# Designing a nanobody against a PqqD family protein

Our target is a PqqD family protein from Gammaproteobacteria incertae sedis: MKMDLDKTKYFFRIVPFNAEGEQISVIDVLENFSANELDAWLGTVVALADGQHTVQELFDHLGGHYEAGPPESFETTLGSVFDRLLEAEVIRLGDEQVELPEYLAVPFNLQERETAIESMVSDGYITQEHLTKH

Here is our starting nanobody, numbered sequentially along the chain: QVQLQESGGGLVQAGGSLRLSCAASGSNIEILIMGWYRQAPGKQRELVAAILDNGRKFYANSVKGRFTISRDNAANTVYLQMNSLKPEDTAVYYCNVDALLGNGLVTNYWGQGTQVTVSS

Predicted starting complex, target first:
Amino acid sequence: MKMDLDKTKYFFRIVPFNAEGEQISVIDVLENFSANELDAWLGTVVALADGQHTVQELFDHLGGHYEAGPPESFETTLGSVFDRLLEAEVIRLGDEQVELPEYLAVPFNLQERETAIESMVSDGYITQEHLTKH
Amino acid sequence: QVQLQESGGGLVQAGGSLRLSCAASGSNIEILIMGWYRQAPGKQRELVAAILDNGRKFYANSVKGRFTISRDNAANTVYLQMNSLKPEDTAVYYCNVDALLGNGLVTNYWGQGTQVTVSS
């Protein structure tokens, strides 16, 4: 069953992501920072989930970016992508723009890992207890 | 496809300055995140500075106050102004971008690198 997507909300990543060529992955910090590869549509939405745009703005912008025009099933496909990312707690919706911390804003594979983890702990994004359970 | 053209590297005395440039080109592309990374021999590649399309900037602690990142969105070009250079800044500097392509997908690209050498 499809959830009703409120396109007036801002969308943003709540997990780190890797960007390596065409492969976008999300990082499970609680599972020893394991990388989970995303298919192309999921990866693109995650890569664009910077907290600075509404869902509607993404639909409009991405739909207009296709050289030959958007695919016929564009709206339904993109809506399904959002439902899956929301259900998996990879992204979140909010009423206002969100400025992401560096470890969420910049691809994680391109950051110094220990520094990023220190910032996560300092911000309360993870706890030292979570790090030691795995 | 995206092509990255890096320039501005070279040899400079300690205390000197260099300005790196990286121009991204391609048909129907939008450049999202742009950044500079460096790798010295035998070391891991490290972030130097990154800049988002809205102008928000990030710097490694080792370069704060000495390096400034900026971008020209109309030219799809990122710059790194490097002042007060030290021998430990010696490395190959790489440009990296995330680009939204005409097929609707985001892809990450690396430049070929430009050598910066700071003599004592």

Every structure and binding outcome we discuss comes from computation, not from measurement.

## 1. V106L

We begin with V106L, in CDR3. The binder's Val106 rests against the target's Thr44, Ala47 and Leu48, and its backbone hydrogen-bonds to Thr44. Basically, V106L pushes predicted binding far below that of the template, meaning our best design so far. The variant has no reliable bound structure. Leucine is just one carbon larger, which suggests a snug fit against this helix.

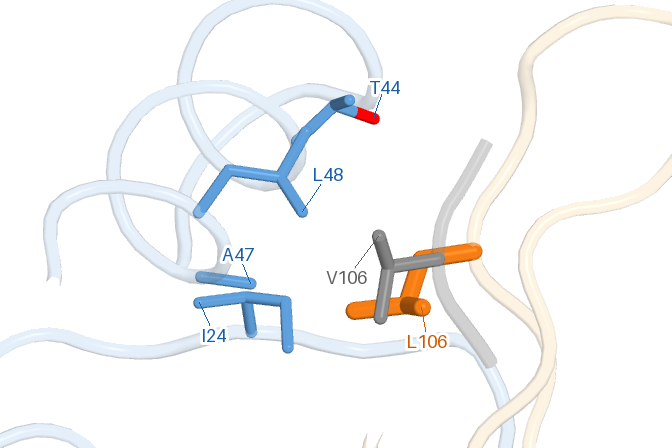
V106L, with the old side chain gray, the new one orange, and target Ile24, Thr44, Ala47 and Leu48 blue. In every panel, a dashed line is a polar contact in that particular model; only those that persist from model to model count as bonds in the text.

## 2. G102P

G102P replaces a CDR3 glycine that only grazes the target's His65, Tyr66 and Glu67. Next to the template, this variant is predicted to bind about equally well. Proline grazes the same residues, so the loop apparently tolerates stiffening without profiting from it. We keep glycine.

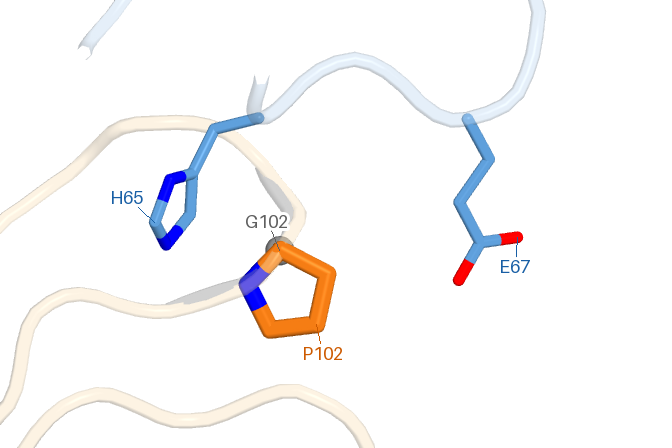
G102P beside target His65 and Glu67.

## 3. N96D

Now take N96D, at the base of CDR3, where asparagine hardly reaches the target's Leu110. The variant's predicted binding parallels the template's, so we leave it behind. Aspartate stays just as marginal. Elsewhere, binder Ile33, Leu47 and Asn108 pick up target Pro107, Leu110 and Glu20, respectively, while binder Trp110 loses Leu110. Perhaps these shifts cancel.

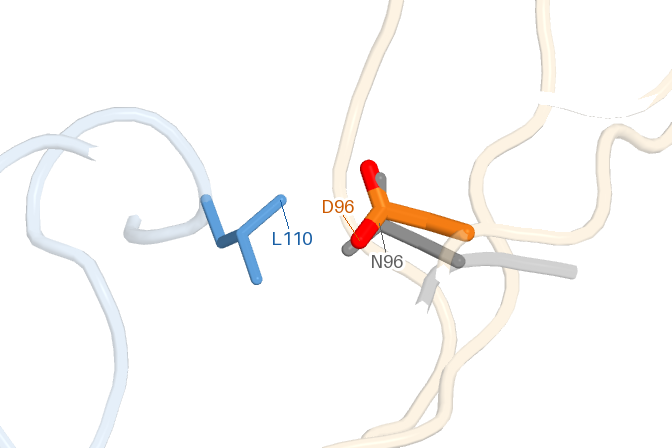
N96D beside target Leu110.

## 4. F58V

F58V takes us to CDR2, where Phe58 lies against the target's Glu102, Ala105 and Val106. Basically, the change drives predicted binding steeply downward. No trustworthy complex emerges. Valine is probably too short to cover the surface that the aromatic ring spans.

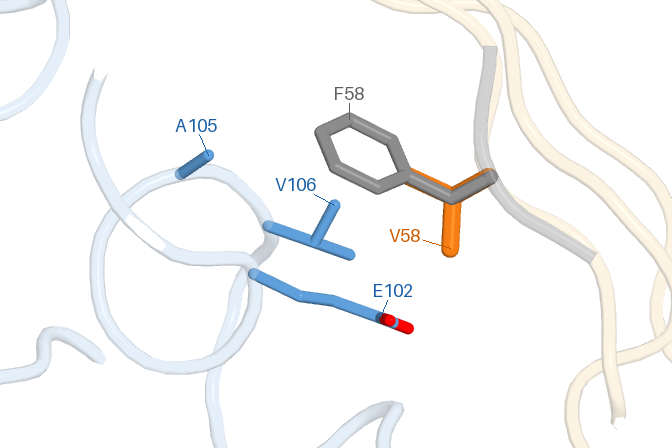
F58V, laid onto the template's pose, with target Glu102, Ala105 and Val106.

## 5. N103M

With N103M, we replace a CDR3 asparagine that merely brushes the target's Tyr66. Next to the template, this variant is expected to bind far worse. Its placement is uncertain, and so faint a starting contact doesn't explain the loss.

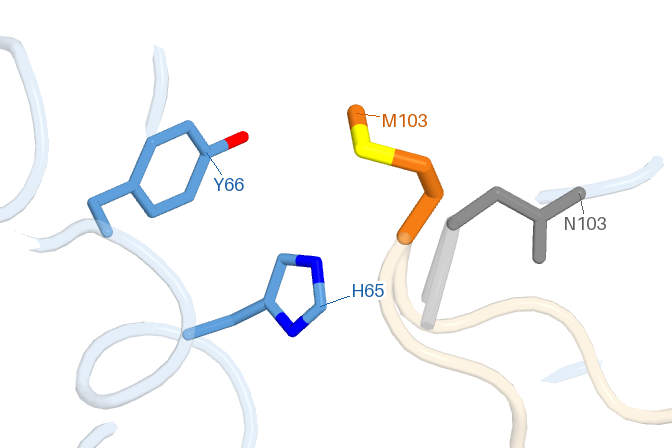
N103M near target His65 and Tyr66.

## 6. N96Y

N96Y returns to the binder's Asn96, on the fringe of target Leu110. The variant's modelled binding falls far short of the template's, with no dependable bound structure. Since the similarly sized aspartate is tolerated, we can suspect that tyrosine is too bulky.

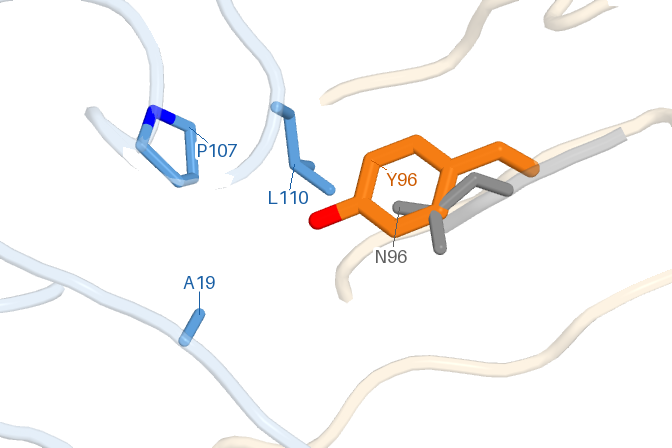
N96Y with target Ala19, Pro107 and Leu110.

## 7. G102W

What about G102W? Recall that the binder's Gly102 skims target His65, Tyr66 and Glu67. Basically, tryptophan sends predicted binding sharply downward, and the nanobody cannot be placed with confidence. A turn that accepts compact proline may have no room for a large indole ring.

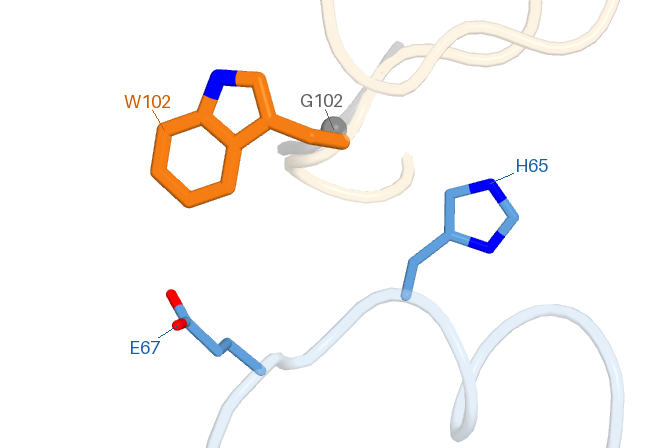
G102W beside target His65 and Glu67.

## 8. L105Y and N108L

L105Y and N108L come together in CDR3. Leu105 touches target Ala40, while Asn108 sits against target Ala19 and shares a backbone hydrogen bond with target Gly21. Next to the template, the variant is predicted to bind much worse. We get no credible complex, and we cannot divide the blame between the changes.

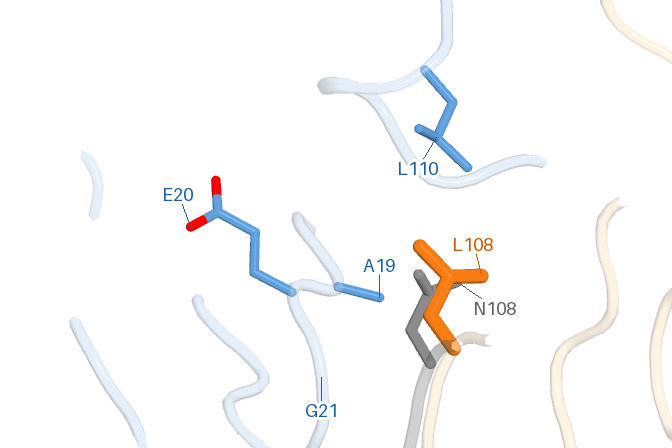
N108L with target Ala19, Glu20, Gly21 and Leu110.

## 9. N108M

N108M alters that same binder asparagine alone, beside target Ala19 and Gly21. In predicted binding, the variant underperforms the template by a wide margin, and its position on the target is unresolved. Methionine could still make a backbone hydrogen bond, so asparagine's size or polarity probably matters here.

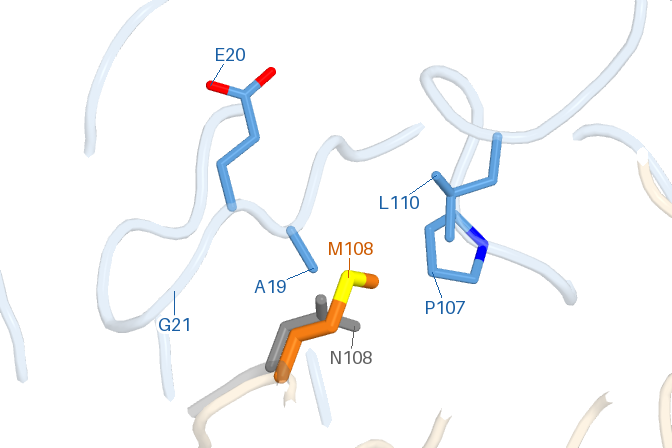
N108M with target Ala19, Glu20, Gly21, Pro107 and Leu110.

## 10. R56N

Back in CDR2, we have R56N. Arg56 lies along the target's Glu99 and hydrogen-bonds to the backbone of target Leu100. Basically, R56N pushes computed binding a long way down, leaving no convincing complex. Asparagine likely lacks the reach, and it brings no positive charge to this acidic neighborhood.

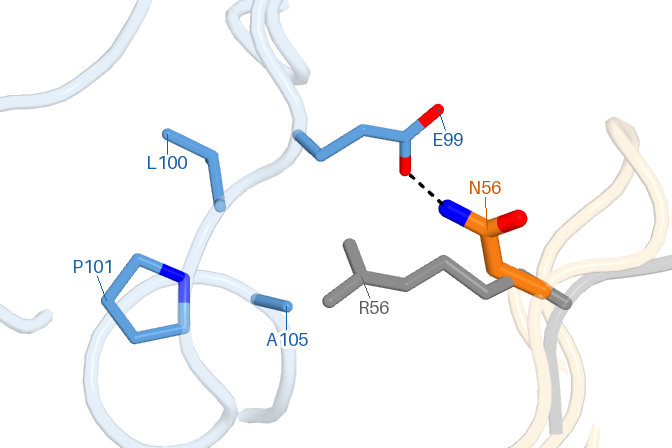
R56N with target Glu99, Leu100, Pro101 and Ala105.

## 11. A50L and N108S

Next come A50L and N108S. Ala50, in CDR2, scarcely meets target Val106, and binder Asn108 adjoins target Ala19 and Gly21. Next to the template, this variant is modelled to bind far worse, with no settled placement. Leucine may crowd the interface, or serine may give up packing, but neither is tested alone.

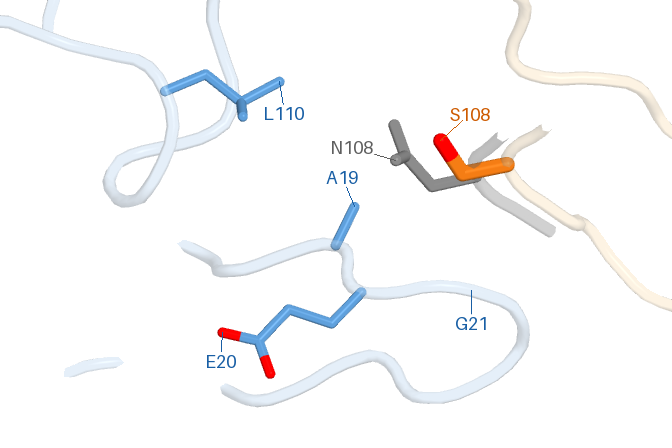
N108S with target Ala19, Glu20, Gly21 and Leu110.

## 12. R56Y and L100Y

Now we pair R56Y with L100Y. Binder Arg56 engages target Glu99 and the neighboring backbone, while the binder's Leu100, in CDR3, leans on target Leu62 and His65. The variant's predicted binding trails the template's badly, and its contacts are too uncertain to read. The lost charge or either new ring could be responsible.

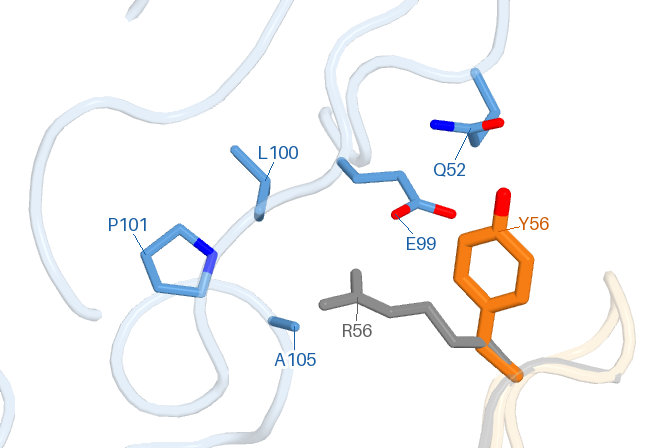
R56Y, laid onto the template's pose, with target Gln52, Glu99, Leu100, Pro101 and Ala105.

## 13. L105R

L105R replaces the CDR3 leucine that rests on target Ala40. Basically, this change pushes predicted binding strongly upward, and the variant becomes our template.

Look at what arginine does. It keeps the Ala40 contact, lies along target Glu22, forms a salt bridge with it and hydrogen-bonds to its backbone. The likely lesson is that arginine's hydrocarbon stem can stand in for leucine while its charged tip reaches a new partner. Elsewhere, the backbone of binder Gly104 gains a hydrogen bond to target Thr44, although binder Glu46 now approaches the like-charged target Glu112.

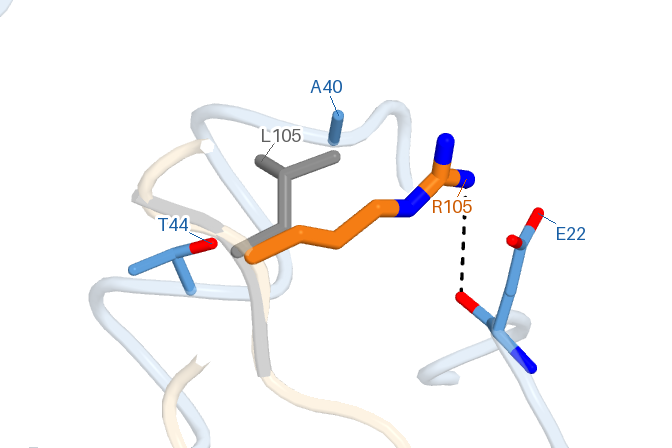
L105R with target Glu22, Ala40 and Thr44.

## 14. F58H and N108H

On this template, we try F58H and N108H. Binder Phe58 covers target Glu102, Ala105 and Val106, and binder Asn108 meets target Ala19 and Gly21. Next to the template, the variant is predicted to bind far worse, without a reliable complex. Histidine is more polar than phenylalanine and bulkier than asparagine, and either difference might hurt.

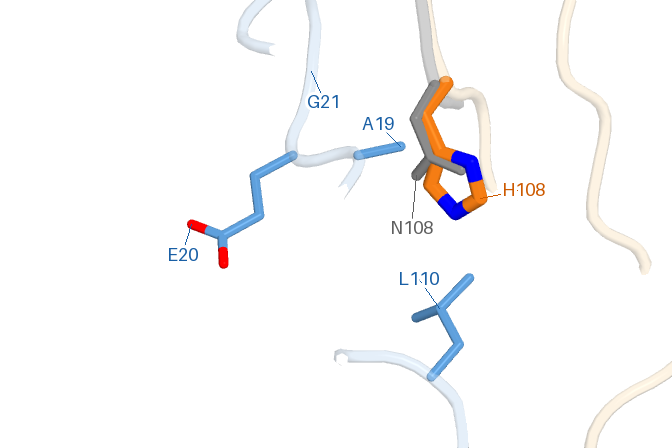
N108H with target Ala19, Glu20, Gly21 and Leu110.

## 15. R56K and G102S

Consider R56K with G102S. In the current template, binder Arg56 adds a salt bridge with target Glu99 to its earlier contacts, and binder Gly102 shares a backbone hydrogen bond with target Glu67. The variant's expected binding greatly underperforms the template's.

Lysine keeps the salt bridge but loses the packing and the hydrogen bond to target Leu100. Serine loses the Glu67 bond and only brushes target His65. Binder Asn28 and Leu100 also lose hydrogen bonds to His65. A new bond from binder Asn54 to target Gln52, and separation of binder Glu46 from target Glu112, apparently don't compensate. Charge alone may be insufficient at position 56, though serine could also be to blame.

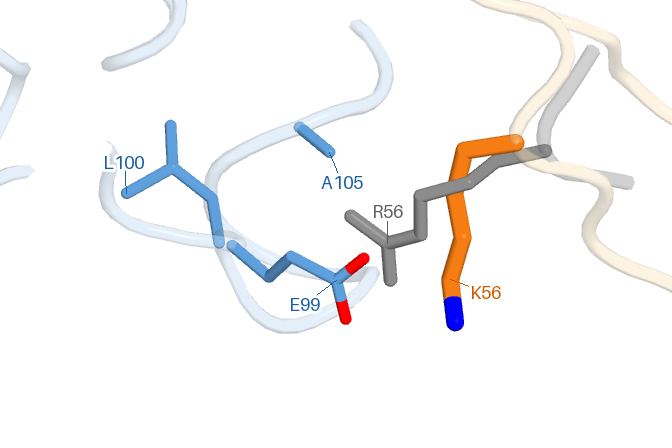
R56K with target Glu99, Leu100 and Ala105.

## 16. G102P and G104L

G102P and G104L replace CDR3 glycines whose backbones hydrogen-bond to target Glu67 and Thr44, respectively. Basically, the pair moves predicted binding upward, and we carry both forward.

Leu104 keeps the Thr44 bond and nestles among target Trp41, Leu62, His65 and Tyr66. Pro102 makes no consistent contact, and binder Asn28 and Leu100 let go of His65. Filling that largely aromatic patch plausibly outweighs the losses. Proline alone is neutral on the starting template, but we never see G104L alone, so the credit belongs to the pair.

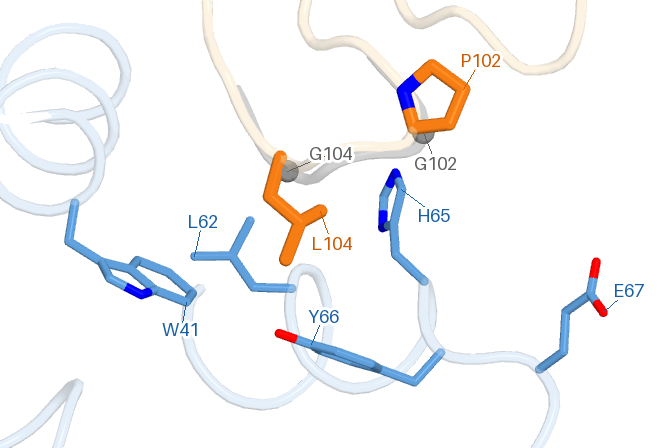
G104L and G102P with target Trp41, Leu62, His65, Tyr66 and Glu67.

## 17. D98L

D98L replaces a CDR3 aspartate in only glancing contact with target Phe17, Ala19 and Pro107. Next to the template, this variant is predicted to bind better, and we keep it. Leucine now presses against Phe17. These neighbors are all nonpolar, so a hydrocarbon probably suits them better than a charge that is costly to shield from water.

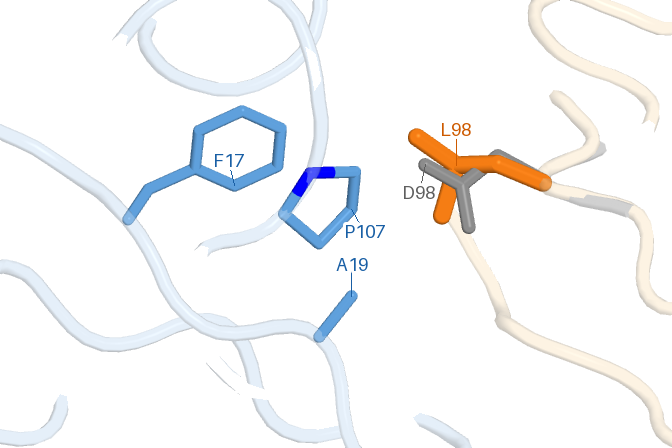
D98L with target Phe17, Ala19 and Pro107.

## What this target wants

Our best design carries D98L, G102P, G104L and L105R. It has a confidently modelled interface and is predicted to bind far better than the start.

Here is its sequence: QVQLQESGGGLVQAGGSLRLSCAASGSNIEILIMGWYRQAPGKQRELVAAILDNGRKFYANSVKGRFTISRDNAANTVYLQMNSLKPEDTAVYYCNVLALLPNLRVTNYWGQGTQVTVSS

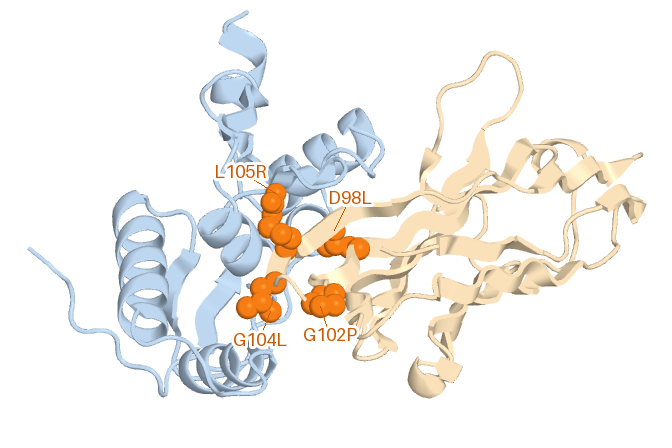
The final complex, with the target pale blue, the binder pale orange and the changed side chains as orange spheres.

So what do the predictions favor? In CDR3, they favor leucine at 98 against target Phe17, leucine at 104 in the patch around target Trp41, accompanied by proline at 102, and arginine at 105 to pair with target Glu22. They also favor keeping the binder's compact Val106 against the helix and its Asn108 beside target Ala19 and Gly21. In CDR2, they prefer the ring of Phe58 and the long, hydrogen-bonding side chain of Arg56.

They argue against large aromatics at binder positions 96 and 102, methionine at 103 or 108, extra bulk at 106, and shorter side chains at 56 or 58. As those first positions show us, a residue that hardly contacts the target is not necessarily free to change.